Client: The target is a thioesterase from Streptomyces: MLGISVTKVDPGAVQFTMPVKNFFTNHLGFLAGGILSTVIDSALGCAILSAIPDDKDIVTLDLSVDFLRPVSEASGLITVDAEVVHLGRSRGLAACRAVDSAGKLCAVGKSSCMVRDKPKAPANGHAPAAGVSR

The starting minibinder is: SRETLRRIIFAIFRRFLAVHNPEDAFEIMVDTYFNTGNPEFAEIFGEAFVRLLRRLKEEDPEEYERIRDRVLRRLAERQ

Here is the predicted structure of the unmutated complex.
């Protein structure tokens, strides 16, 4: 649907790509800011998750996106680079840049997340089999 | 470093499932597998993807069938 791909992964850094498809654009041919914000939110959270241990999880506290250039099919493949700016005991901050296929900056974003322990498995048992989200 | 990469890939899968609906999350995973260009990343990503699909089939067969159909469609679109 959105065509998001993860193209790079390192501790505290991820890179996503997304094509701009015609059905995501408004009548002027511009990508809806809400769609781009969703991709940015995912990338920022993933950057923080990639830097914390498996027994931790995150809760997004805020998201800020500044749109600097209109995005259209002419923008080609959008690349979002997200990285951790700060990681403390209970809070992470990540920032990102979204660029078009020519390397021009289209948006910047930041997000802070609370970092917390996941619930422990019950004594004398396993965590219930859950979907792929746990 | 291979173990570290595996951990990060599973964390990313958990995030996609938390932020997106399951069908979109698995479609992102298919696209990632084919677009990475890094064979080691693709191999580890593929292992995680298959494991998550098997778990879903056991736990929620109706959701599995919807996701399978979306995955097969996405694969066909890439051919």
């Amino acid at each position: 649907m959105l065509g998001i791909s993860v193209t790079k992964v390192d501790p505290g850094a991820v890179q996503f790509t997304m094509p701009v498809k015609n059905f995501f654009t408004n009548h002027l041919g511009f990508l809806a800011g809400g769609i781009l914000s969703t991709v940015i939110d995912s990338a920022l959270g993933c950057a923080i998750l990639s830097a914390i241990p498996d027994d931790k999880d995150i809760v997004t506290l805020d998201l800020s996106v500044d749109f600097l250039r209109p995005v259209s099919e002419a923008s080609g493949l959008i690349t979002v680079d997200a990285e951790v700016v700060h990681l403390g005991r209970s809070r992470g901050l990540a920032a990102c840049r979204a660029v078009d296929s020519a390397g021009k900056l289209c948006a910047v974003g930041k997000s802070s997340c609370m970092v917390r322990d996941k619930p422990k498995a019950p004594a004398n048992g396993h965590a219930p089999a859950a979907g792929v989200s746990r | 470093s291979r173990e570290t990469l595996r951990r990060i890939i599973f964390a990313i899968f958990r995030r996609f499932l938390a932020v997106h609906n399951p069908e979109d999350a698995f479609e992102i995973m298919v696209d990632t597998y084919f677009n990475t260009g890094n064979p080691e990343f693709a191999e580890i990503f593929g292992e995680a993807f298959v494991r998550l699909l098997r778990r879903l089939k056991e736990e929620d067969p109706e959701e599995y069938e919807r996701i399978r159909d979306r995955v097969l469609r996405r694969l066909a679109e890439r051919q």

Consultant: All the structures and binding outcomes here come from computation, not measurement.

Client: The first round is V to N at position 19, where the binder's valine grazes target D41 and S42. Does the variant gain or lose affinity?

Consultant: Neither; predicted affinity is conserved, so the starting design remains the running best. N19 only brushes target D41, and such marginal contact probably counts for little.

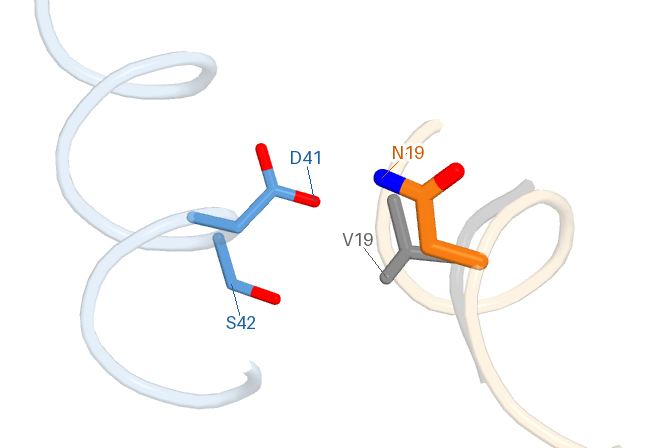
V to N at position 19 near target D41 and S42, with the old side chain gray, the new one orange and target residues blue. Here and below, any dashes link polar atoms that lie close in one sampled model; the text follows the consensus of the predictions, so the two can differ.

Client: Binder R15 forms a salt bridge and backbone hydrogen bond with target D41, and rests against G45, C46 and L49. Would R to S at position 15 hurt binding?

Consultant: Yes, it's predicted to hurt, and no reliable pose emerges. Serine is probably too short to cover that patch.

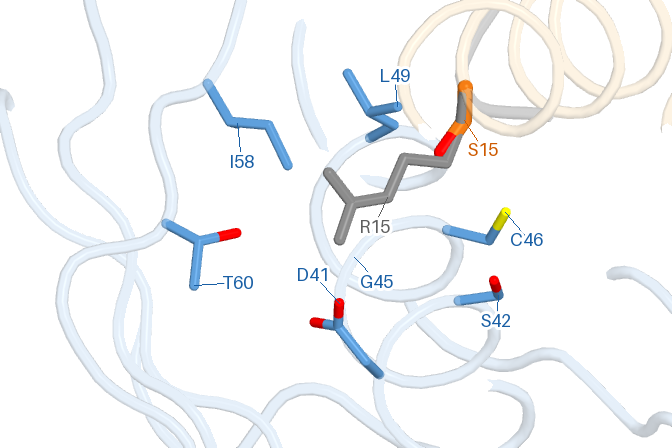
R to S at position 15, overlaid on the earlier pose, near target D41, C46 and L49.

Client: Binder I8 sits against target V9, P11 and S50. Which way does affinity move with I to F at position 8?

Consultant: Downward, in the prediction. The pose is uncertain, but the ring may be too bulky for this spot.

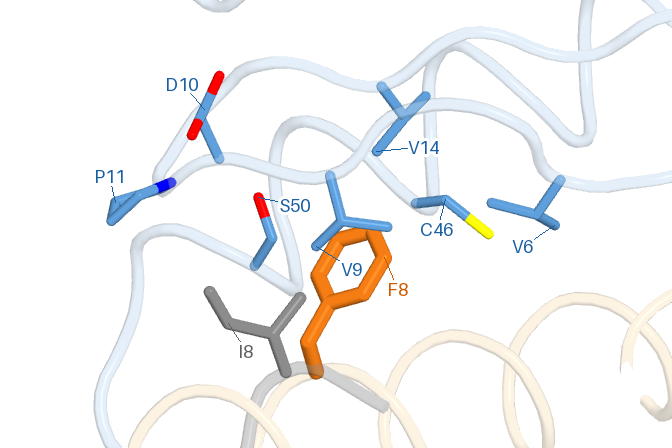
I to F at position 8, with target V9, P11 and S50.

Client: Binder I28 touches target I4, and binder N35 hydrogen-bonds to target S5. Is binding gained or reduced with I to G at position 28 plus N to L at position 35?

Consultant: Reduced, by prediction, with no dependable pose. Glycine strips away a nonpolar side chain and leucine's side chain cannot hydrogen-bond, so either could be responsible.

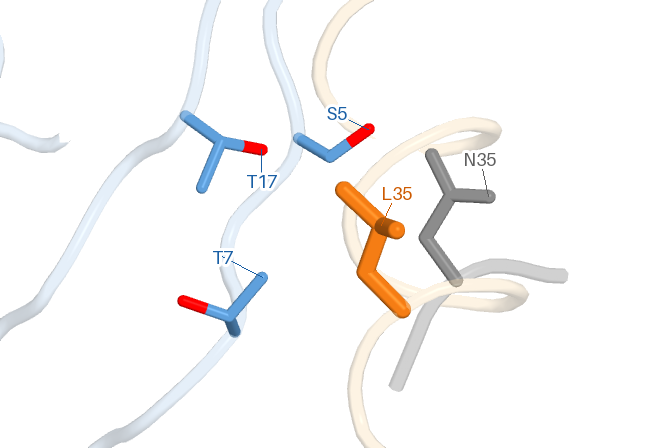
N to L at position 35, overlaid on the earlier pose, near target S5, T7 and T17.

Client: Binder R7 lies against target D54 in a salt bridge. In which direction does R to E at position 7 push binding?

Consultant: Downward, as modelled. There is no trustworthy pose, but glutamate would plausibly repel the target's aspartate.

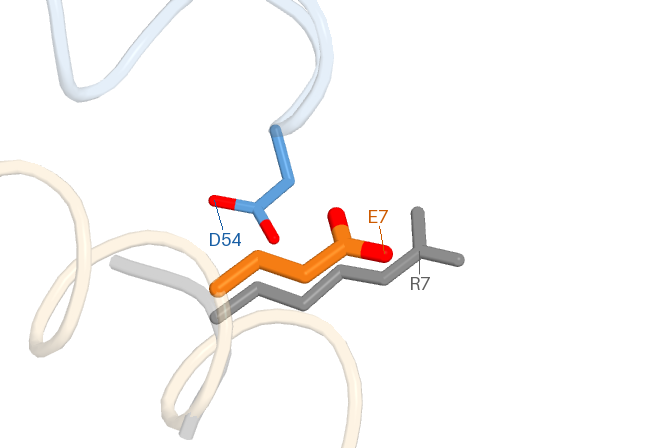
R to E at position 7, with target D54.

Client: Back to the arginine that pairs with target D41. Does R to I at position 15 gain or lose affinity?

Consultant: It is expected to lose affinity, and its placement is unresolved. Being nonpolar seems insufficient here; isoleucine may lack the reach.

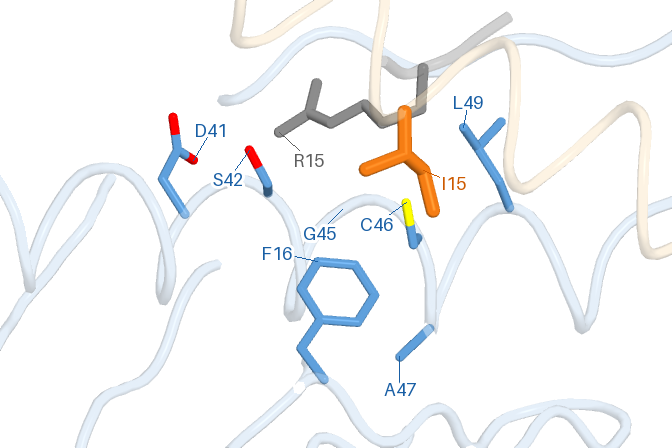
R to I at position 15, overlaid on the earlier pose, near target D41, C46 and L49.

Client: Binder R7 pairs with target D54, while binder R14 touches target R134 and sits near the similarly charged K118. Would R to W at position 7 plus R to E at position 14 hurt?

Consultant: No, the prediction shows no real effect, and the running best stands. W7 leans on target D54 and E14 skims K118, while binder I12 and F41 lose target V6 and V9, respectively. The salt bridge looks dispensable in this combination, though the replacements could offset each other.

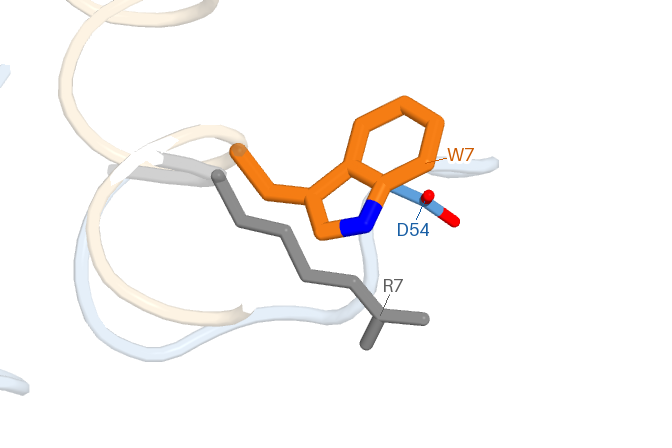
R to W at position 7, with target D54.

Client: Which way does affinity move with R to Y at position 15, replacing the arginine that spans target D41, G45, C46 and L49?

Consultant: Sharply upward in the prediction, making this the running best. Y15 gives up target D41 and lies against S42, C46 and L49. Binder D24 gains a hydrogen bond to the backbone of target M1, while binder I12 loses target V6. A long, broad side chain probably suits this largely uncharged helix surface, which would explain why serine and isoleucine fall short.

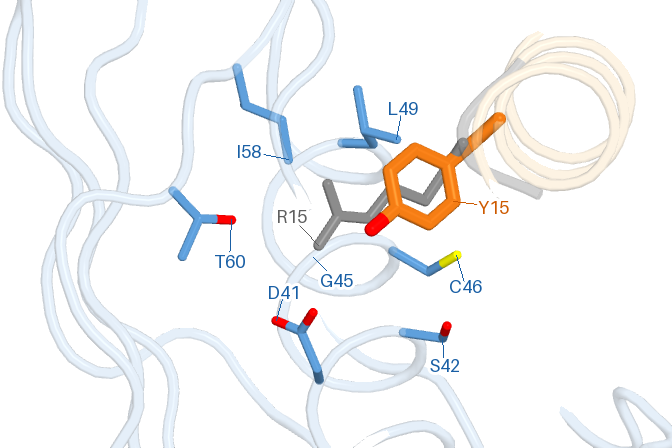
R to Y at position 15, with target S42, C46 and L49.

Client: Binder D24 now touches target M1 and bonds to its backbone. Is binding gained or reduced with D to Y at position 24?

Consultant: The model has it reduced. Y24 contacts target M1 and L2, and the hydrogen bond moves to L2's backbone. Those contacts don't explain the loss.

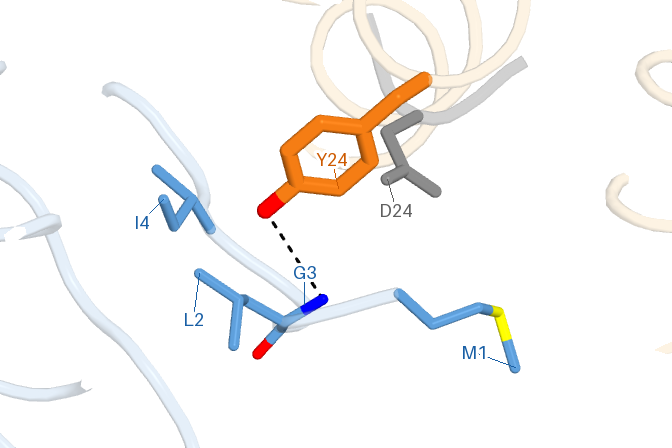
D to Y at position 24, with target M1 and L2.

Client: In the running best, binder V19 just grazes target S42. In which direction does V to N at position 19 push binding now?

Consultant: Upward, by prediction, and it is carried forward. N19 makes no lasting target contact, and binder F16 loses target C46, so the contacts offer no explanation. This replacement was neutral earlier, which suggests its effect depends on the surrounding design.

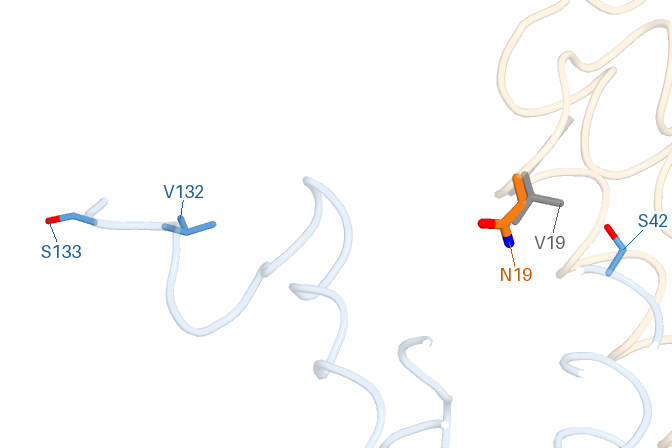
V to N at position 19, with target S42, V132 and S133.

Client: Binder R74 sits near target K21, another positive charge. Does R to Y at position 74 gain or lose affinity?

Consultant: Neither; computed affinity holds, and the arginine stays. Y74 has no persistent target contact, so the repulsion it removes is probably minor.

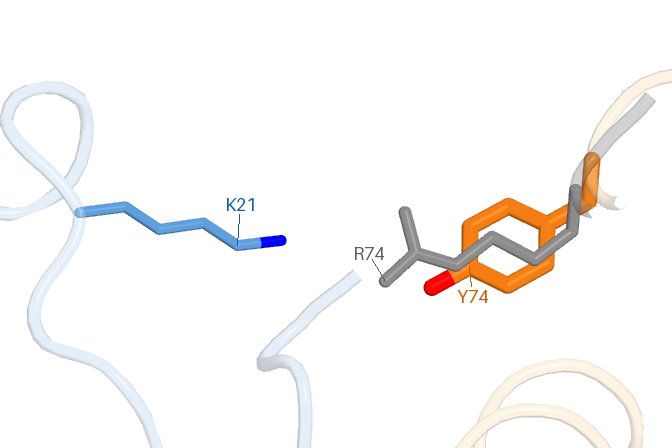
R to Y at position 74, with target K21.

Client: Binder I12 nestles against target V9 and C46. Would I to K at position 12 hurt?

Consultant: Yes, it's predicted to hurt badly, leaving no credible pose. Burying a charge among nonpolar side chains is the likely cost.

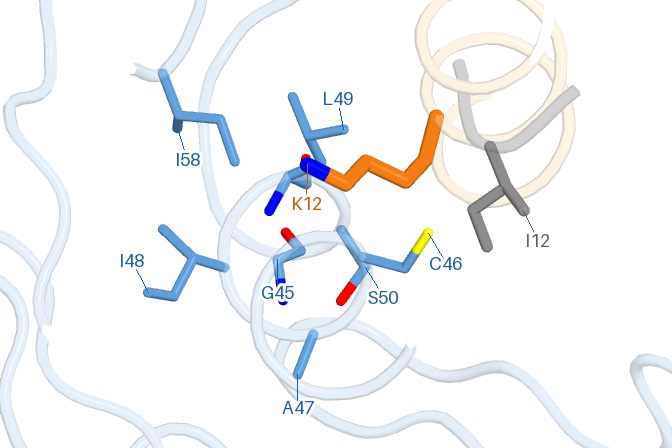
K replacing I at position 12, overlaid on the earlier pose, near target C46, L49 and S50.

Client: Binder I28 touches target I4, and binder F41 covers target T7, K8 and V9. Which way does affinity move with I to F at position 28 plus F to M at position 41?

Consultant: Upward, as modelled, and both join the running best. The pose shifts: F28 spans target I4, S5 and V6, M41 has no stable target contact, and binder F16 picks up target I4 and S42. The ring's wider coverage may help, but this round cannot separate the two replacements.

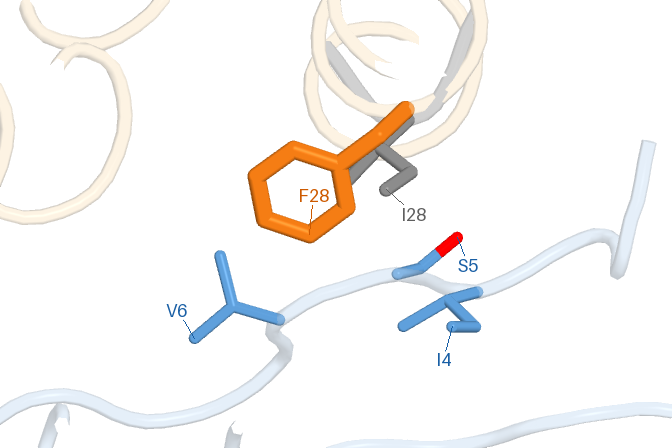
I to F at position 28, with target I4, S5 and V6.

Client: Is binding gained or reduced with I to L at position 12, where isoleucine still meets target V9 and C46?

Consultant: Greatly reduced, in the prediction. L12 keeps target C46 and reaches L49, but both it and binder I9 lose target V9. A new backbone hydrogen bond from binder D31 to target S5 doesn't compensate. With lysine also faring poorly, the site seems to need isoleucine's shape as well as its nonpolar character.

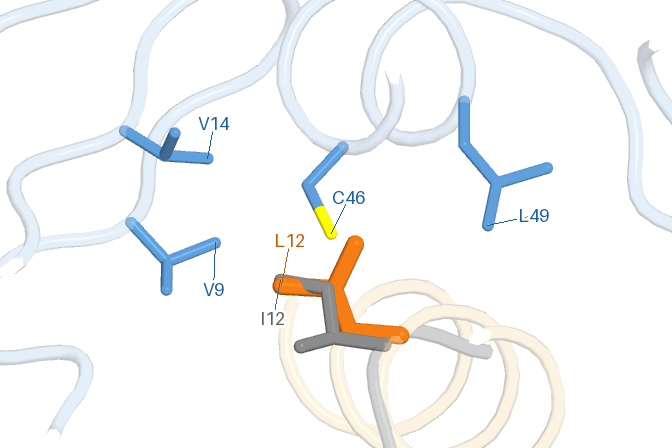
I to L at position 12, with target V9, C46 and L49.

Client: Binder L5 touches target V9, and binder I8 touches V9, P11 and S50. In which direction do L to Q at position 5 and I to S at position 8 push binding?

Consultant: Steeply downward, by prediction. Q5 hydrogen-bonds to the backbone of target V9, S8 keeps only S50, and binder R7, A11 and F16 also lose contacts. Lost nonpolar cover around target V9 and P11 is a likely cause, though neither replacement is isolated.

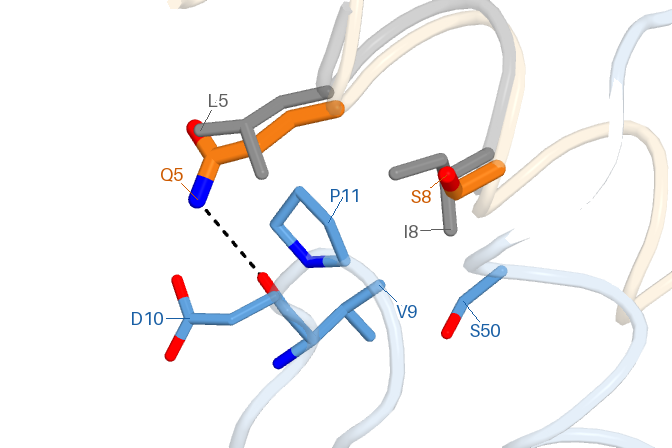
L to Q at position 5 and I to S at position 8, with target V9, P11 and S50.

Client: Binder F28 lies along target I4, S5 and V6. Does F to T at position 28 gain or lose affinity?

Consultant: It loses predicted affinity. T28 reaches only target I4, and small contact changes elsewhere don't make up for it. This suggests the large ring matters in its own right.

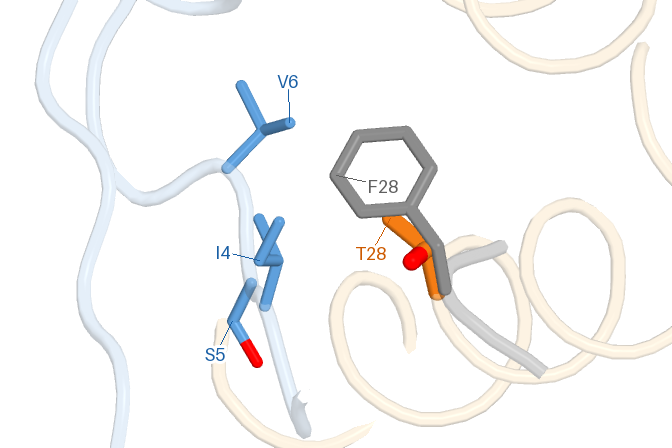
F to T at position 28, with target I4, S5 and V6.

Client: Binder T32 touches target V6 and hydrogen-bonds to its backbone. Would T to S at position 32 hurt?

Consultant: No, it's predicted to help, actually, and becomes the running best. S32 keeps both interactions. Binder T36 now touches target T7 and bonds to its backbone, and binder M41 reaches target V9. Meanwhile, binder Y15 and H20 lose target S42, and binder F16 loses target I4. Dropping a methyl group may let the second helix settle against the target's strand.

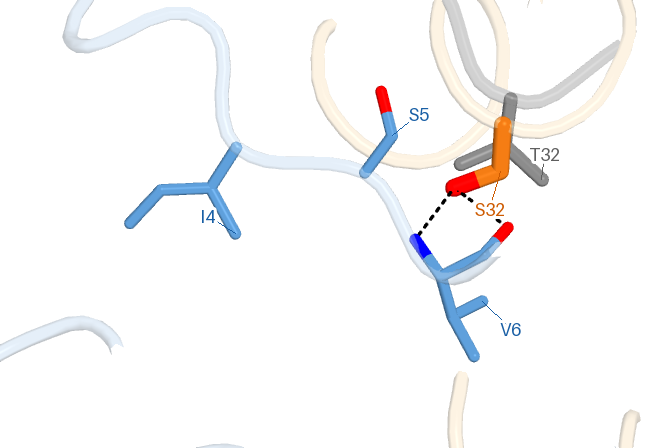
T to S at position 32, with target I4, S5 and V6.

Client: Which design is best overall?

Consultant: That one, with a confidently modelled interface and far better predicted binding than the start. It carries R to Y at position 15, V to N at position 19, I to F at position 28, T to S at position 32 and F to M at position 41.

Its sequence is: SRETLRRIIFAIFRYFLANHNPEDAFEFMVDSYFNTGNPEMAEIFGEAFVRLLRRLKEEDPEEYERIRDRVLRRLAERQ

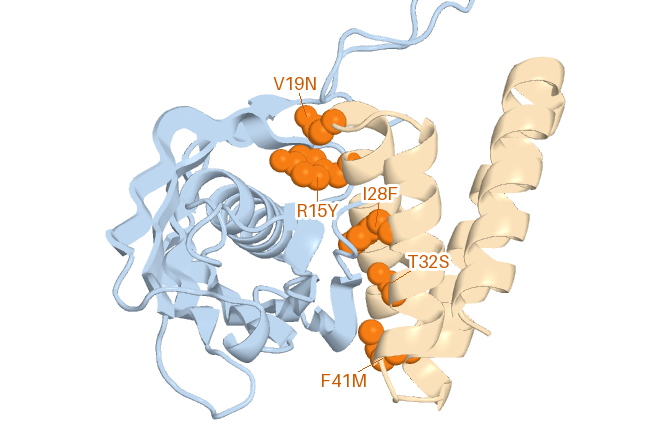
The final complex, with the target pale blue, the binder pale orange and side chains that differ from the start as orange spheres.

Client: What does this target want from a binder?

Consultant: The predictions favor nonpolar cover of target V9, P11, C46 and L49 by the binder's first helix: leucine at 5, isoleucine at 8 and especially 12, and a broad tyrosine at 15. On the second helix, they favor an aromatic ring at 28 over target I4 to V6, and a small hydroxyl side chain at 32 bonding to V6's backbone. Binder N35 and T36 extend that hydrogen bonding to target S5 and T7.

They disfavor glutamate at binder position 7, a ring at 8, lysine or leucine at 12, tyrosine at 24, short side chains at 15 or 28, and making 5 and 8 polar together.